Designing a minibinder against a bacterial TPM domain

A methionine sat on a helix of the target, flanked by acidic residues and close to the edge of a β-sheet. This site belonged to a TPM domain-containing protein from Bacteria, and a 66-residue minibinder was modelled against it. Every structure and every effect on binding described here was computed rather than measured.

Target sequence: MAKDAFTEEEKKQIVNAIKEAEKNTSGEIQVHLENHCKEDVMDHAAHIFKTLKMHKTELRNGVLFYMAIKDHKFAILGDAGINNKVPEHFWDDIKEHMLSHFKNGDLTAGLSEGIKMAGEQLASHFPYQKDDENELPDEISFGKN

Starting binder sequence: MEEEKEFDSFADAMDWLYSRYKGVVEAVQLPEKNKYRAYIFEDNGDYYVTIEKQDNGKYKLKLRKA

Predicted complex (target, then binder):
């Protein structure tokens, strides 16, 4: 099961990265982890994006990090609101930074760095306001088996 | 229903896509593919988008309703 690929400390590190990244922004970040993805990783991640209702933020500023751990498949999906504001190649830059950690076998550091990078852009373009609501949960989403 | 369009460049394909839809979800993936993917999630429907460079150097955009 995908939740068994990470220790409790590693899961806590990822959740804390999400909380820190969302602290200064109205943007929302989700991480979905599973072991296997037999289908096209992009189509599957898009299905997860919708199932988690990430397209339902008022500002369309949701970001999904998806990983099929044992199949070595990875996707980052950004909604329209953030896509209109991030620099050219921003998603590729996050991917390259995360990949450098994955090549060293450190999935937790890779996810945490990617989350931090996304959070910095979200804070820059969608600054937190005191009356903002947290629209999505800050927990890791795990696929079945 | 599937819709196809051909463009001289990737930028032209993306400009068309963003001119027509507001709910475009963009993505990157590993392993990388030679085919770009986007997804449209709007109140009036969901769409899957691919953009692929053709042998003639042009870009074919395919859009299908989910």
């Amino acid at each position: 099961m995908a939740k068994d690929a990470f220790t409790e400390e590693e899961k806590k590190q990822i959740v804390n990265a999400i909380k820190e990244a969302e602290k200064n922004t109205s943007g929302e970040i989700q991480v979905h982890l599973e072991n296997h993805c037999k289908e096209d990783v992009m189509d599957h991640a898009a299905h997860i994006f919708k199932t988690l209702k990430m397209h339902k933020t008022e500002l369309r500023n949701g970001v999904l990090f998806y990983m099929a751990i044992k199949d070595h498949k990875f996707a980052i999906l950004g909604d329209a609101g953030i896509n209109n504001k991030v620099p050219e190649h921003f998603w590729d830059d996050i991917k390259e930074h995360m990949l450098s950690h994955f090549k060293n076998g450190d999935l937790t550091a890779g996810l945490s760095e990617g989350i931090k990078m996304a959070g910095e852009q979200l804070a820059s373009h969608f600054p937190y306001q005191k009356d903002d609501e947290n629209e999505l949960p800050d927990e890791i989403s795990f696929g079945k088996n | 229903m599937e819709e196809e369009k051909e463009f001289d460049s990737f930028a032209d394909a993306m400009d068309w896509l963003y001119s027509r839809y507001k709910g475009v979800v963009e993505a990157v993936q590993l392993p990388e593919k030679n085919k770009y993917r986007a997804y449209i999630f709007e109140d009036n429907g969901d769409y899957y988008v691919t953009i692929e460079k053709q042998d003639n150097g042009k870009y074919k955009l395919k859009l299908r309703k989910a």

The binder's second strand paired with the target's edge strand through backbone hydrogen bonds to target F74, I76 and G78. Its third strand lay against the helix carrying the methionine, target M42. Each round made substitutions in the reference, the best binder so far, which began as the starting design.

Round 1 introduced Y18→S and E26→Q. Helical Y18 had grazed target N83 and N84, while E26 in the pairing strand rested on target N83. In sum, the prediction was a setback. Q26 kept its contacts, but binder V28 and L30 lost packing on target I76 and L99, suggesting a looser fit along the strand.

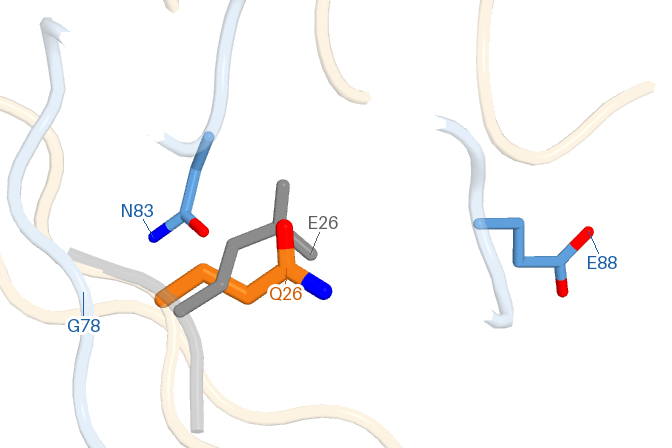
E26→Q near target G78, N83 and E88, with the old side chain gray, the new one orange and target residues blue. In every panel, a dashed line is a polar contact in that particular model; the text counts only contacts that most of the models share.

Round 2 combined V25→Q, L30→D and P31→L. V25 had packed on target F49, L77 and D79, and L30 on target F74, K95 and L99; loop residue P31 had no steady partner. The computed verdict was strongly destabilizing for binding. No reliable pose emerged, plausibly because two hydrophobic anchors had become polar.

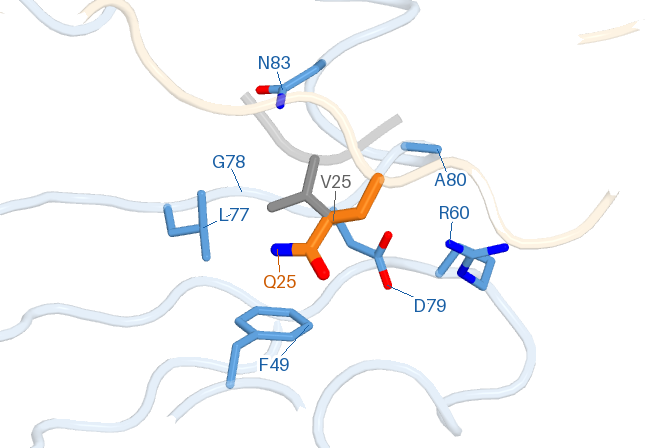
V25→Q among target F49, R60, L77, G78, D79, A80 and N83.

Round 3 made R37→A and D46→M. In the third strand, R37 had formed salt bridges with target D40 and D43; in the fourth, D46 had formed one with target K50. Applied to this binder, the pair was predicted to be highly detrimental. The complex could not be modelled confidently, perhaps because both charge pairings went at once.

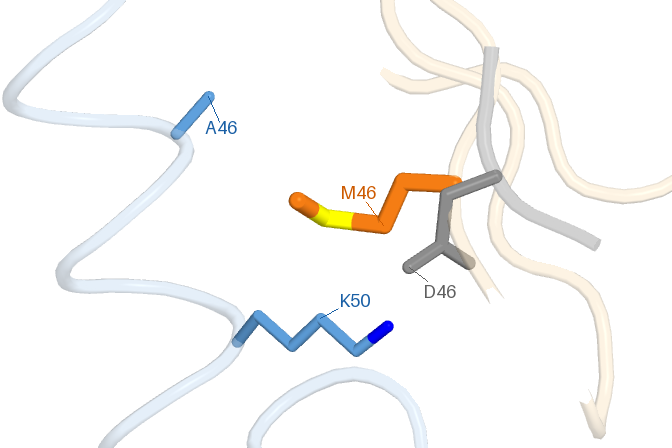
D46→M near target A46 and K50, with the variant laid onto the earlier design's pose.

Round 4 tested Y18→K, V25→I and Y39→F. Besides the positions already met, this altered third-strand Y39, which had packed on target M42, D43 and A46 and hydrogen-bonded to the first two. The predicted result was an improvement, and all three were carried forward. K18 hydrogen-bonded to target N84, I25 kept valine's partners, and F39 packed without the hydroxyl. Greater hydrophobicity may have helped, though no substitution could be credited alone.

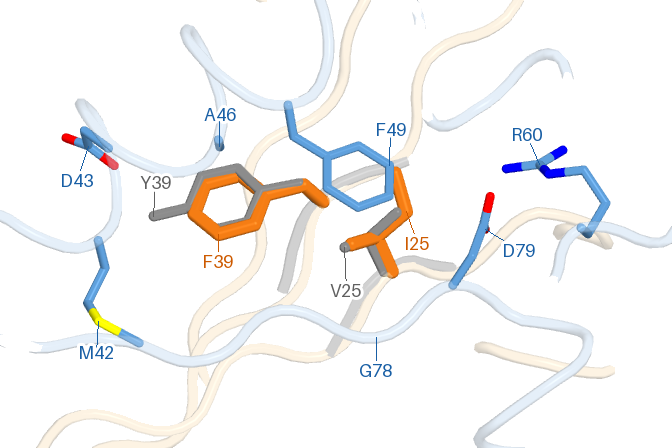
V25→I and Y39→F with target M42, D43, A46, F49, R60, G78 and D79.

Round 5 brought I25→F, L30→Q and R37→W, replacing the two anchors beside target L77 and F74 and the arginine facing target D40 and D43. The models judged this severely destabilizing for binding. They found no convincing pose; crowding at 25 and polarity at 30 were both possible causes.

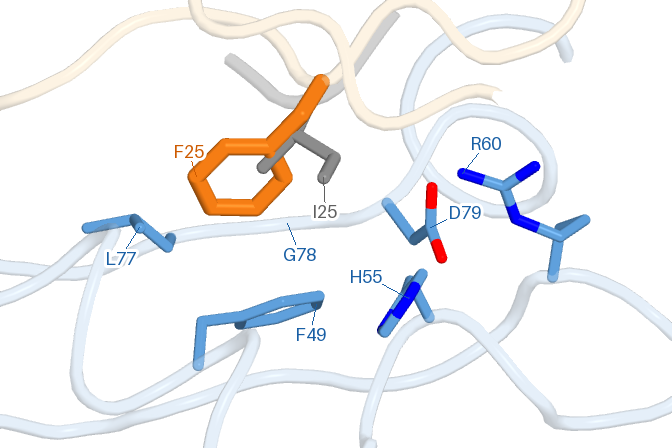
I25→F near target F49, H55, R60, L77, G78 and D79, with the variant laid onto the earlier design's pose.

Round 6 swapped acids with E26→D and D46→E, which had touched target N83 and K50 respectively. These were predicted to harm binding greatly. Both new residues kept the same contacts, leaving the loss unexplained, although aspartate generally suits β-strands poorly.

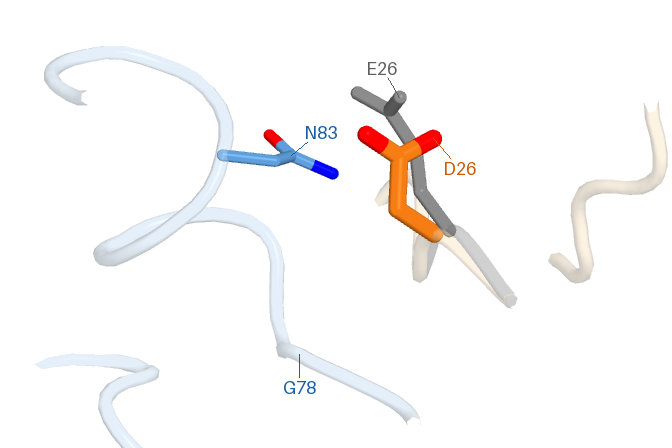
E26→D beside target G78 and N83.

Round 7 paired R37→Y with F41→T. R37 had bridged the two target aspartates, and third-strand F41 had packed on target A46, K50 and H55. The computed outcome was a large setback. Y37 lost the salt bridges, while T41 hydrogen-bonded to target R60 but packed only on H55. The smaller side chain probably left part of the helix uncovered.

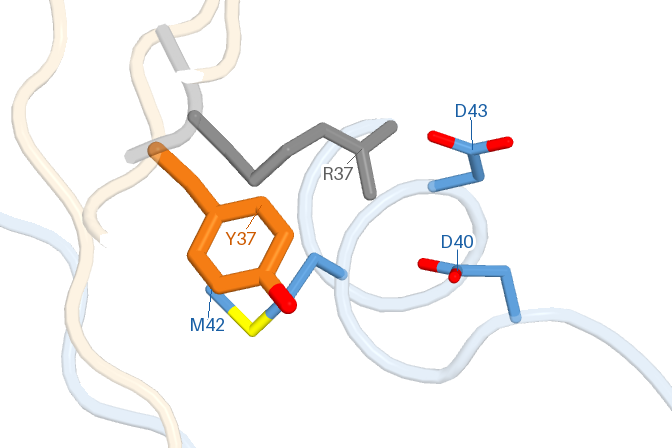
R37→Y beside target D40, M42 and D43.

Round 8 introduced A11→Y and V28→W. Helical A11 had no steady target contact, whereas V28 in the pairing strand packed on target W91 and K95. The predicted verdict was stabilizing for binding, and this variant became the reference. Y11 stayed off the interface and W28 packed on target W91. Greater burial may have helped, but the contacts showed no clear gain.

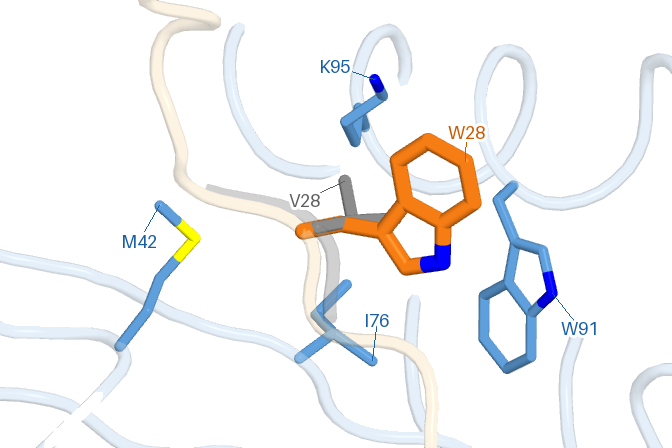
V28→W with target M42, I76, W91 and K95.

Round 9 made A27→G and W28→I in the pairing strand, where A27 had rested on target M42 and L77, and W28 on target W91. Together they were predicted to benefit binding, and both were kept. I28 packed on target F74, I76, W91 and K95, G27 made only light contact, and binder F39 now reached target L77. Removing the methyl group may have let the surfaces settle closer while isoleucine filled the neighbouring hollow.

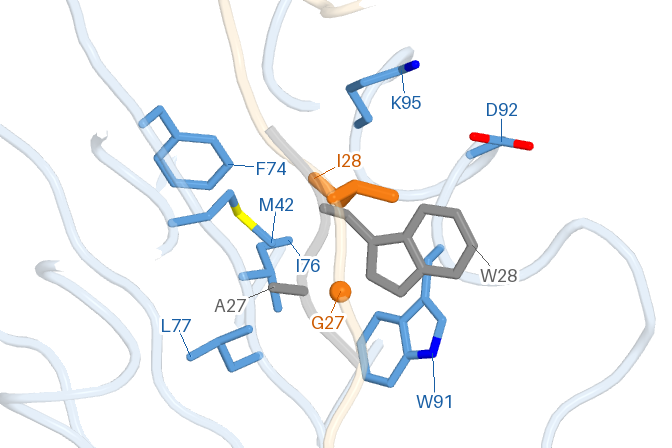
W28→I and A27→G with target M42, F74, I76, L77, W91, D92 and K95.

Round 10 combined S19→K, P31→N and N44→D. Of the old residues, only P31 touched the target, lightly, at H72 and K73. The prediction amounted to a setback. The replacements added no firm contact, and binder E32 lost its salt bridge with target K95. Proline may have helped hold that loop in shape.

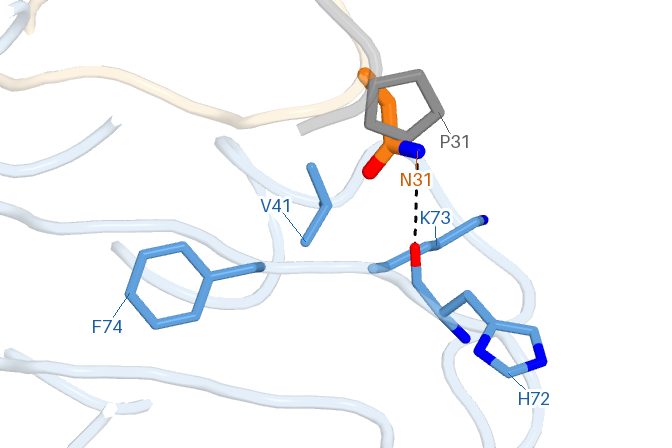
P31→N near target V41, H72, K73 and F74.

Round 11 tested K22→V and R37→M. Loop residue K22 had brushed target A80, and R37 had paired with target D40 and D43. The computed verdict was neutral for binding, so the reference stood. M37 packed on target D40 and M42 without salt bridges, suggesting that the arginine's charge was dispensable here.

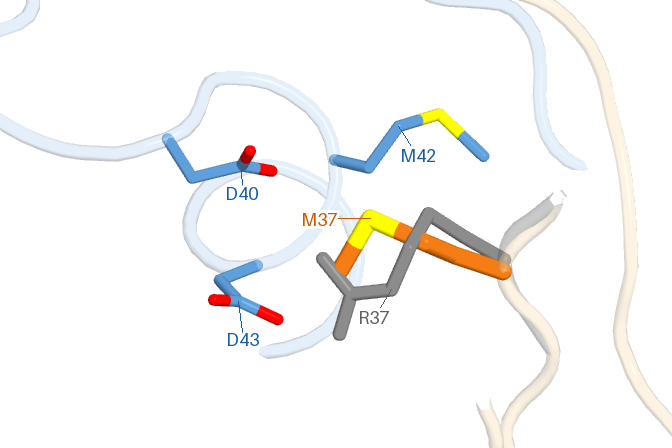
R37→M beside target D40, M42 and D43.

Round 12 brought D15→R, E26→A and Y59→F. Only E26 had steady contacts, with target G78 and N83. Applied to the reference, the set was predicted to be detrimental. A26 kept its backbone bond but left target N83, and binder D46 lost packing on target K50. The responsible substitution could not be identified.

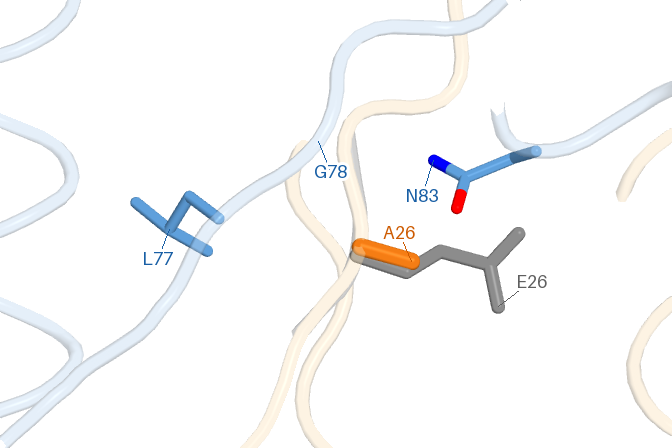
E26→A near target L77, G78 and N83.

Round 13 joined E26→A with R37→Y, again replacing the partners of target N83 and of target D40 and D43. The predicted change was neutral. A26 touched target N83 and W91, and Y37 packed on target M42. This tolerance pointed toward the other substitutions in round 12, and toward F41→T in round 7, although backgrounds and partners differed.

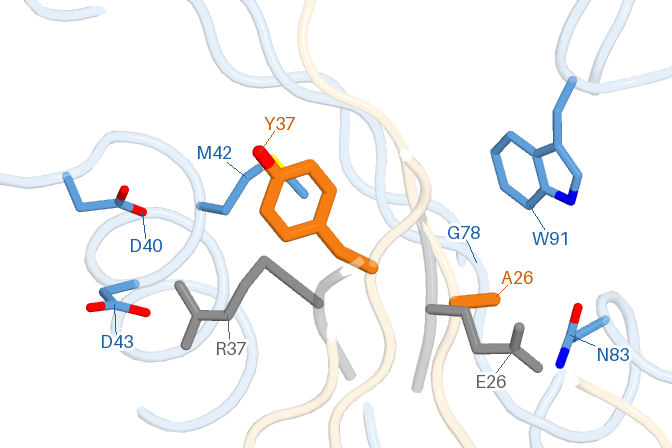
E26→A and R37→Y with target D40, M42, D43, G78, N83 and W91.

Round 14 made Q29→N, P31→N and K33→E. Q29 in the pairing strand had packed on target V41 and M42, P31 had brushed target H72 and K73, and K33 had no steady partner. The models found this destabilizing for binding. N31 hydrogen-bonded to the backbone of target H72 and F74, but the shorter N29 lost target V41. The new bonds apparently did not repay the lost reach or loop rigidity.

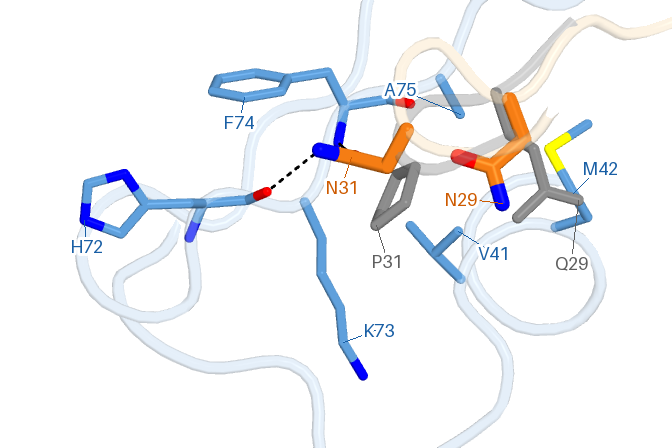
Q29→N and P31→N with target V41, M42, H72, K73, F74 and A75.

Round 15 introduced V24→I, E26→K and R37→H. Loop residue V24 had bonded through its backbone to target A80, E26 to target G78, and R37 had bridged the target aspartates. The trio was predicted to be neutral for binding. Both backbone bonds survived, K26 reached target W91, and H37 packed on target M42. Even charge reversal at 26 seemed acceptable, perhaps because its main contribution came from the backbone.

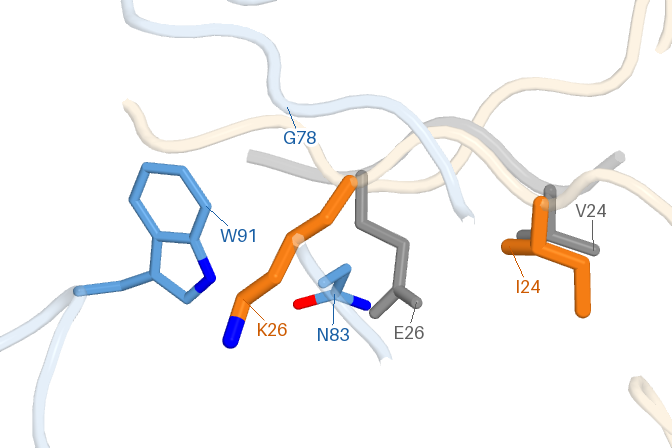
E26→K and V24→I near target G78, N83 and W91.

Round 16 paired I28→A with Q29→I. I28 had packed on target F74, I76, W91 and K95, and Q29 on target V41 and M42. The computed result was a major setback. I29 kept glutamine's partners, but A28 no longer packed on target F74 or I76, probably leaving a cavity.

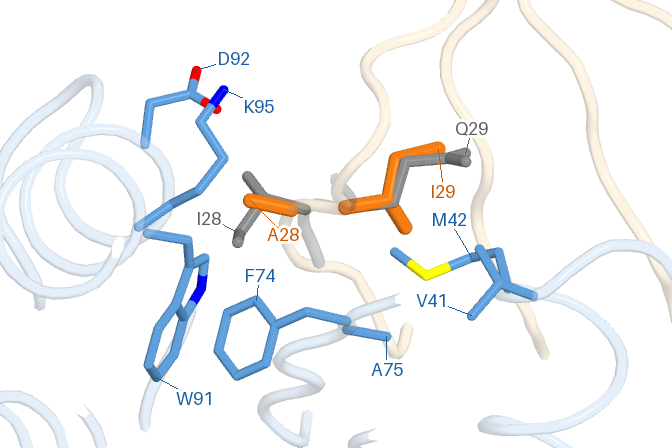
I28→A and Q29→I with target V41, M42, F74, A75, W91, D92 and K95.

Round 17 combined G27→V, Q29→I and F39→M, all at positions that had touched target M42. The predicted verdict was strongly destabilizing for binding. No dependable pose was found. Valine may have crowded the space that glycine left, though the other two substitutions could also have contributed.

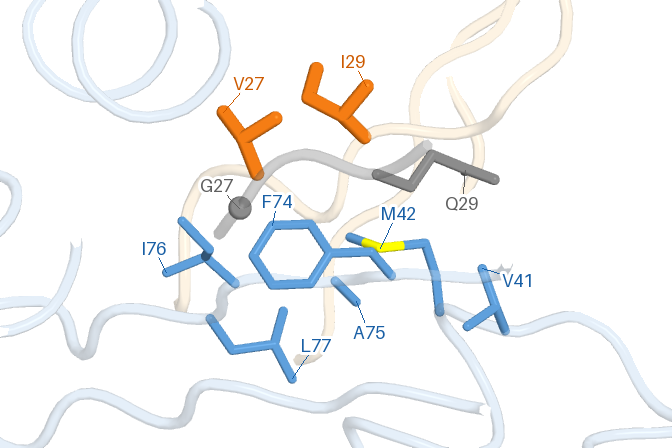
Q29→I and G27→V near target V41, M42, F74, A75, I76 and L77, with the variant laid onto the earlier design's pose.

Round 18 tested P31→T and F39→W. P31 had grazed target H72 and K73, and F39 had packed on target M42, D43, A46 and L77. The pair was predicted to be very detrimental to binding. W39 added a hydrogen bond to target D43, but binder I28 lost packing on target I76 and binder E32 lost its salt bridge. The larger ring or the altered loop may have displaced the pairing strand.

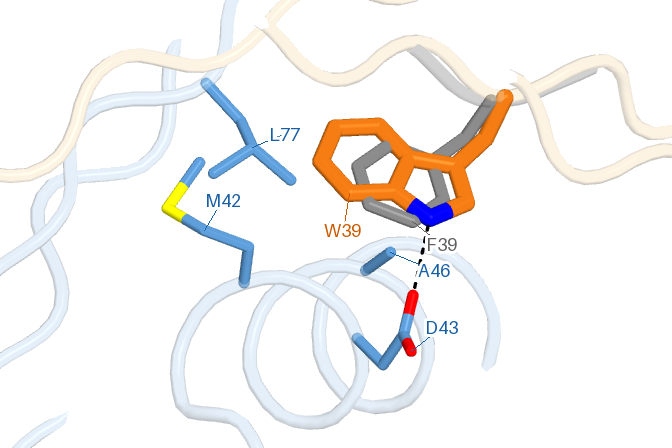
F39→W with target M42, D43, A46 and L77.

Round 19 made Q29→Y and D46→Y, replacing the partner of target V41 and M42 and the acid facing target K50. In sum, the models predicted a setback. Y29 additionally touched target A75, and Y46 hydrogen-bonded to target H55, but these gains apparently did not offset the lost salt bridge.

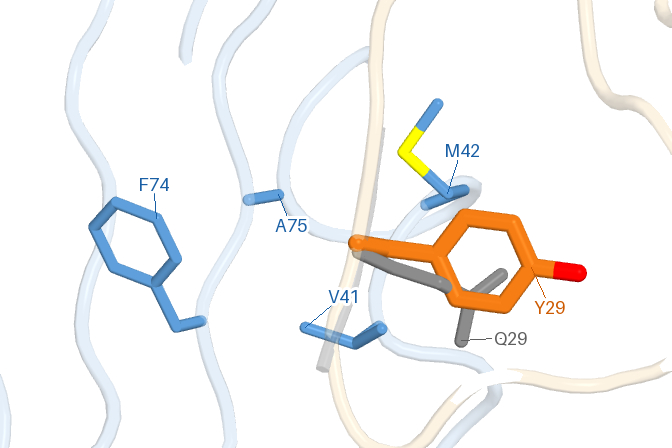
Q29→Y with target V41, M42, F74 and A75.

The best design was therefore that of round 9. It carried A11→Y, Y18→K, V25→I, A27→G, V28→I and Y39→F, and was predicted to bind far better than the start, with a confidently modelled interface.

Final binder sequence: MEEEKEFDSFYDAMDWLKSRYKGVIEGIQLPEKNKYRAFIFEDNGDYYVTIEKQDNGKYKLKLRKA

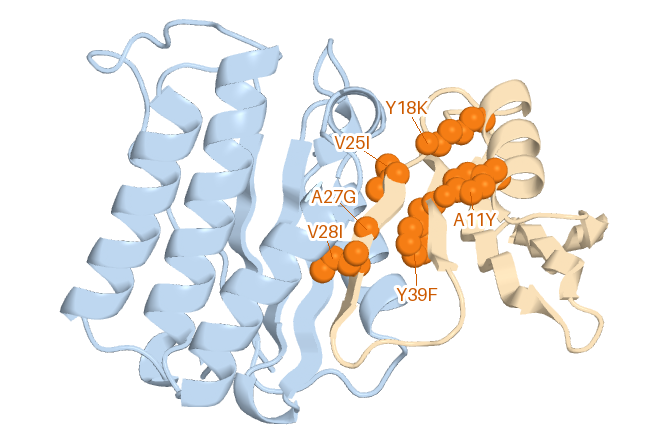
The final complex, with the target pale blue, the binder pale orange and side chains that differ from the start as orange spheres.

For this target, the predictions favored a binder strand paired with target F74, I76 and G78 and lined with aliphatic side chains: I25 against target F49 and L77, I28 between target I76 and W91, and L30 against target F74 and L99. They favored very little bulk at binder position 27, and phenylalanines at 39 and 41 to cover the target helix from M42 to H55. Binder Q29, P31 and D46, the last facing target K50, seemed worth keeping, since every variant replacing them fared worse, though always alongside other substitutions. Binder positions 26 and 37 accepted varied chemistry in several variants. The models argued against polar anchors at 25 or 30, shrinking 28 or 41, enlarging 27 or 39, and the combination of aspartate at 26 with glutamate at 46.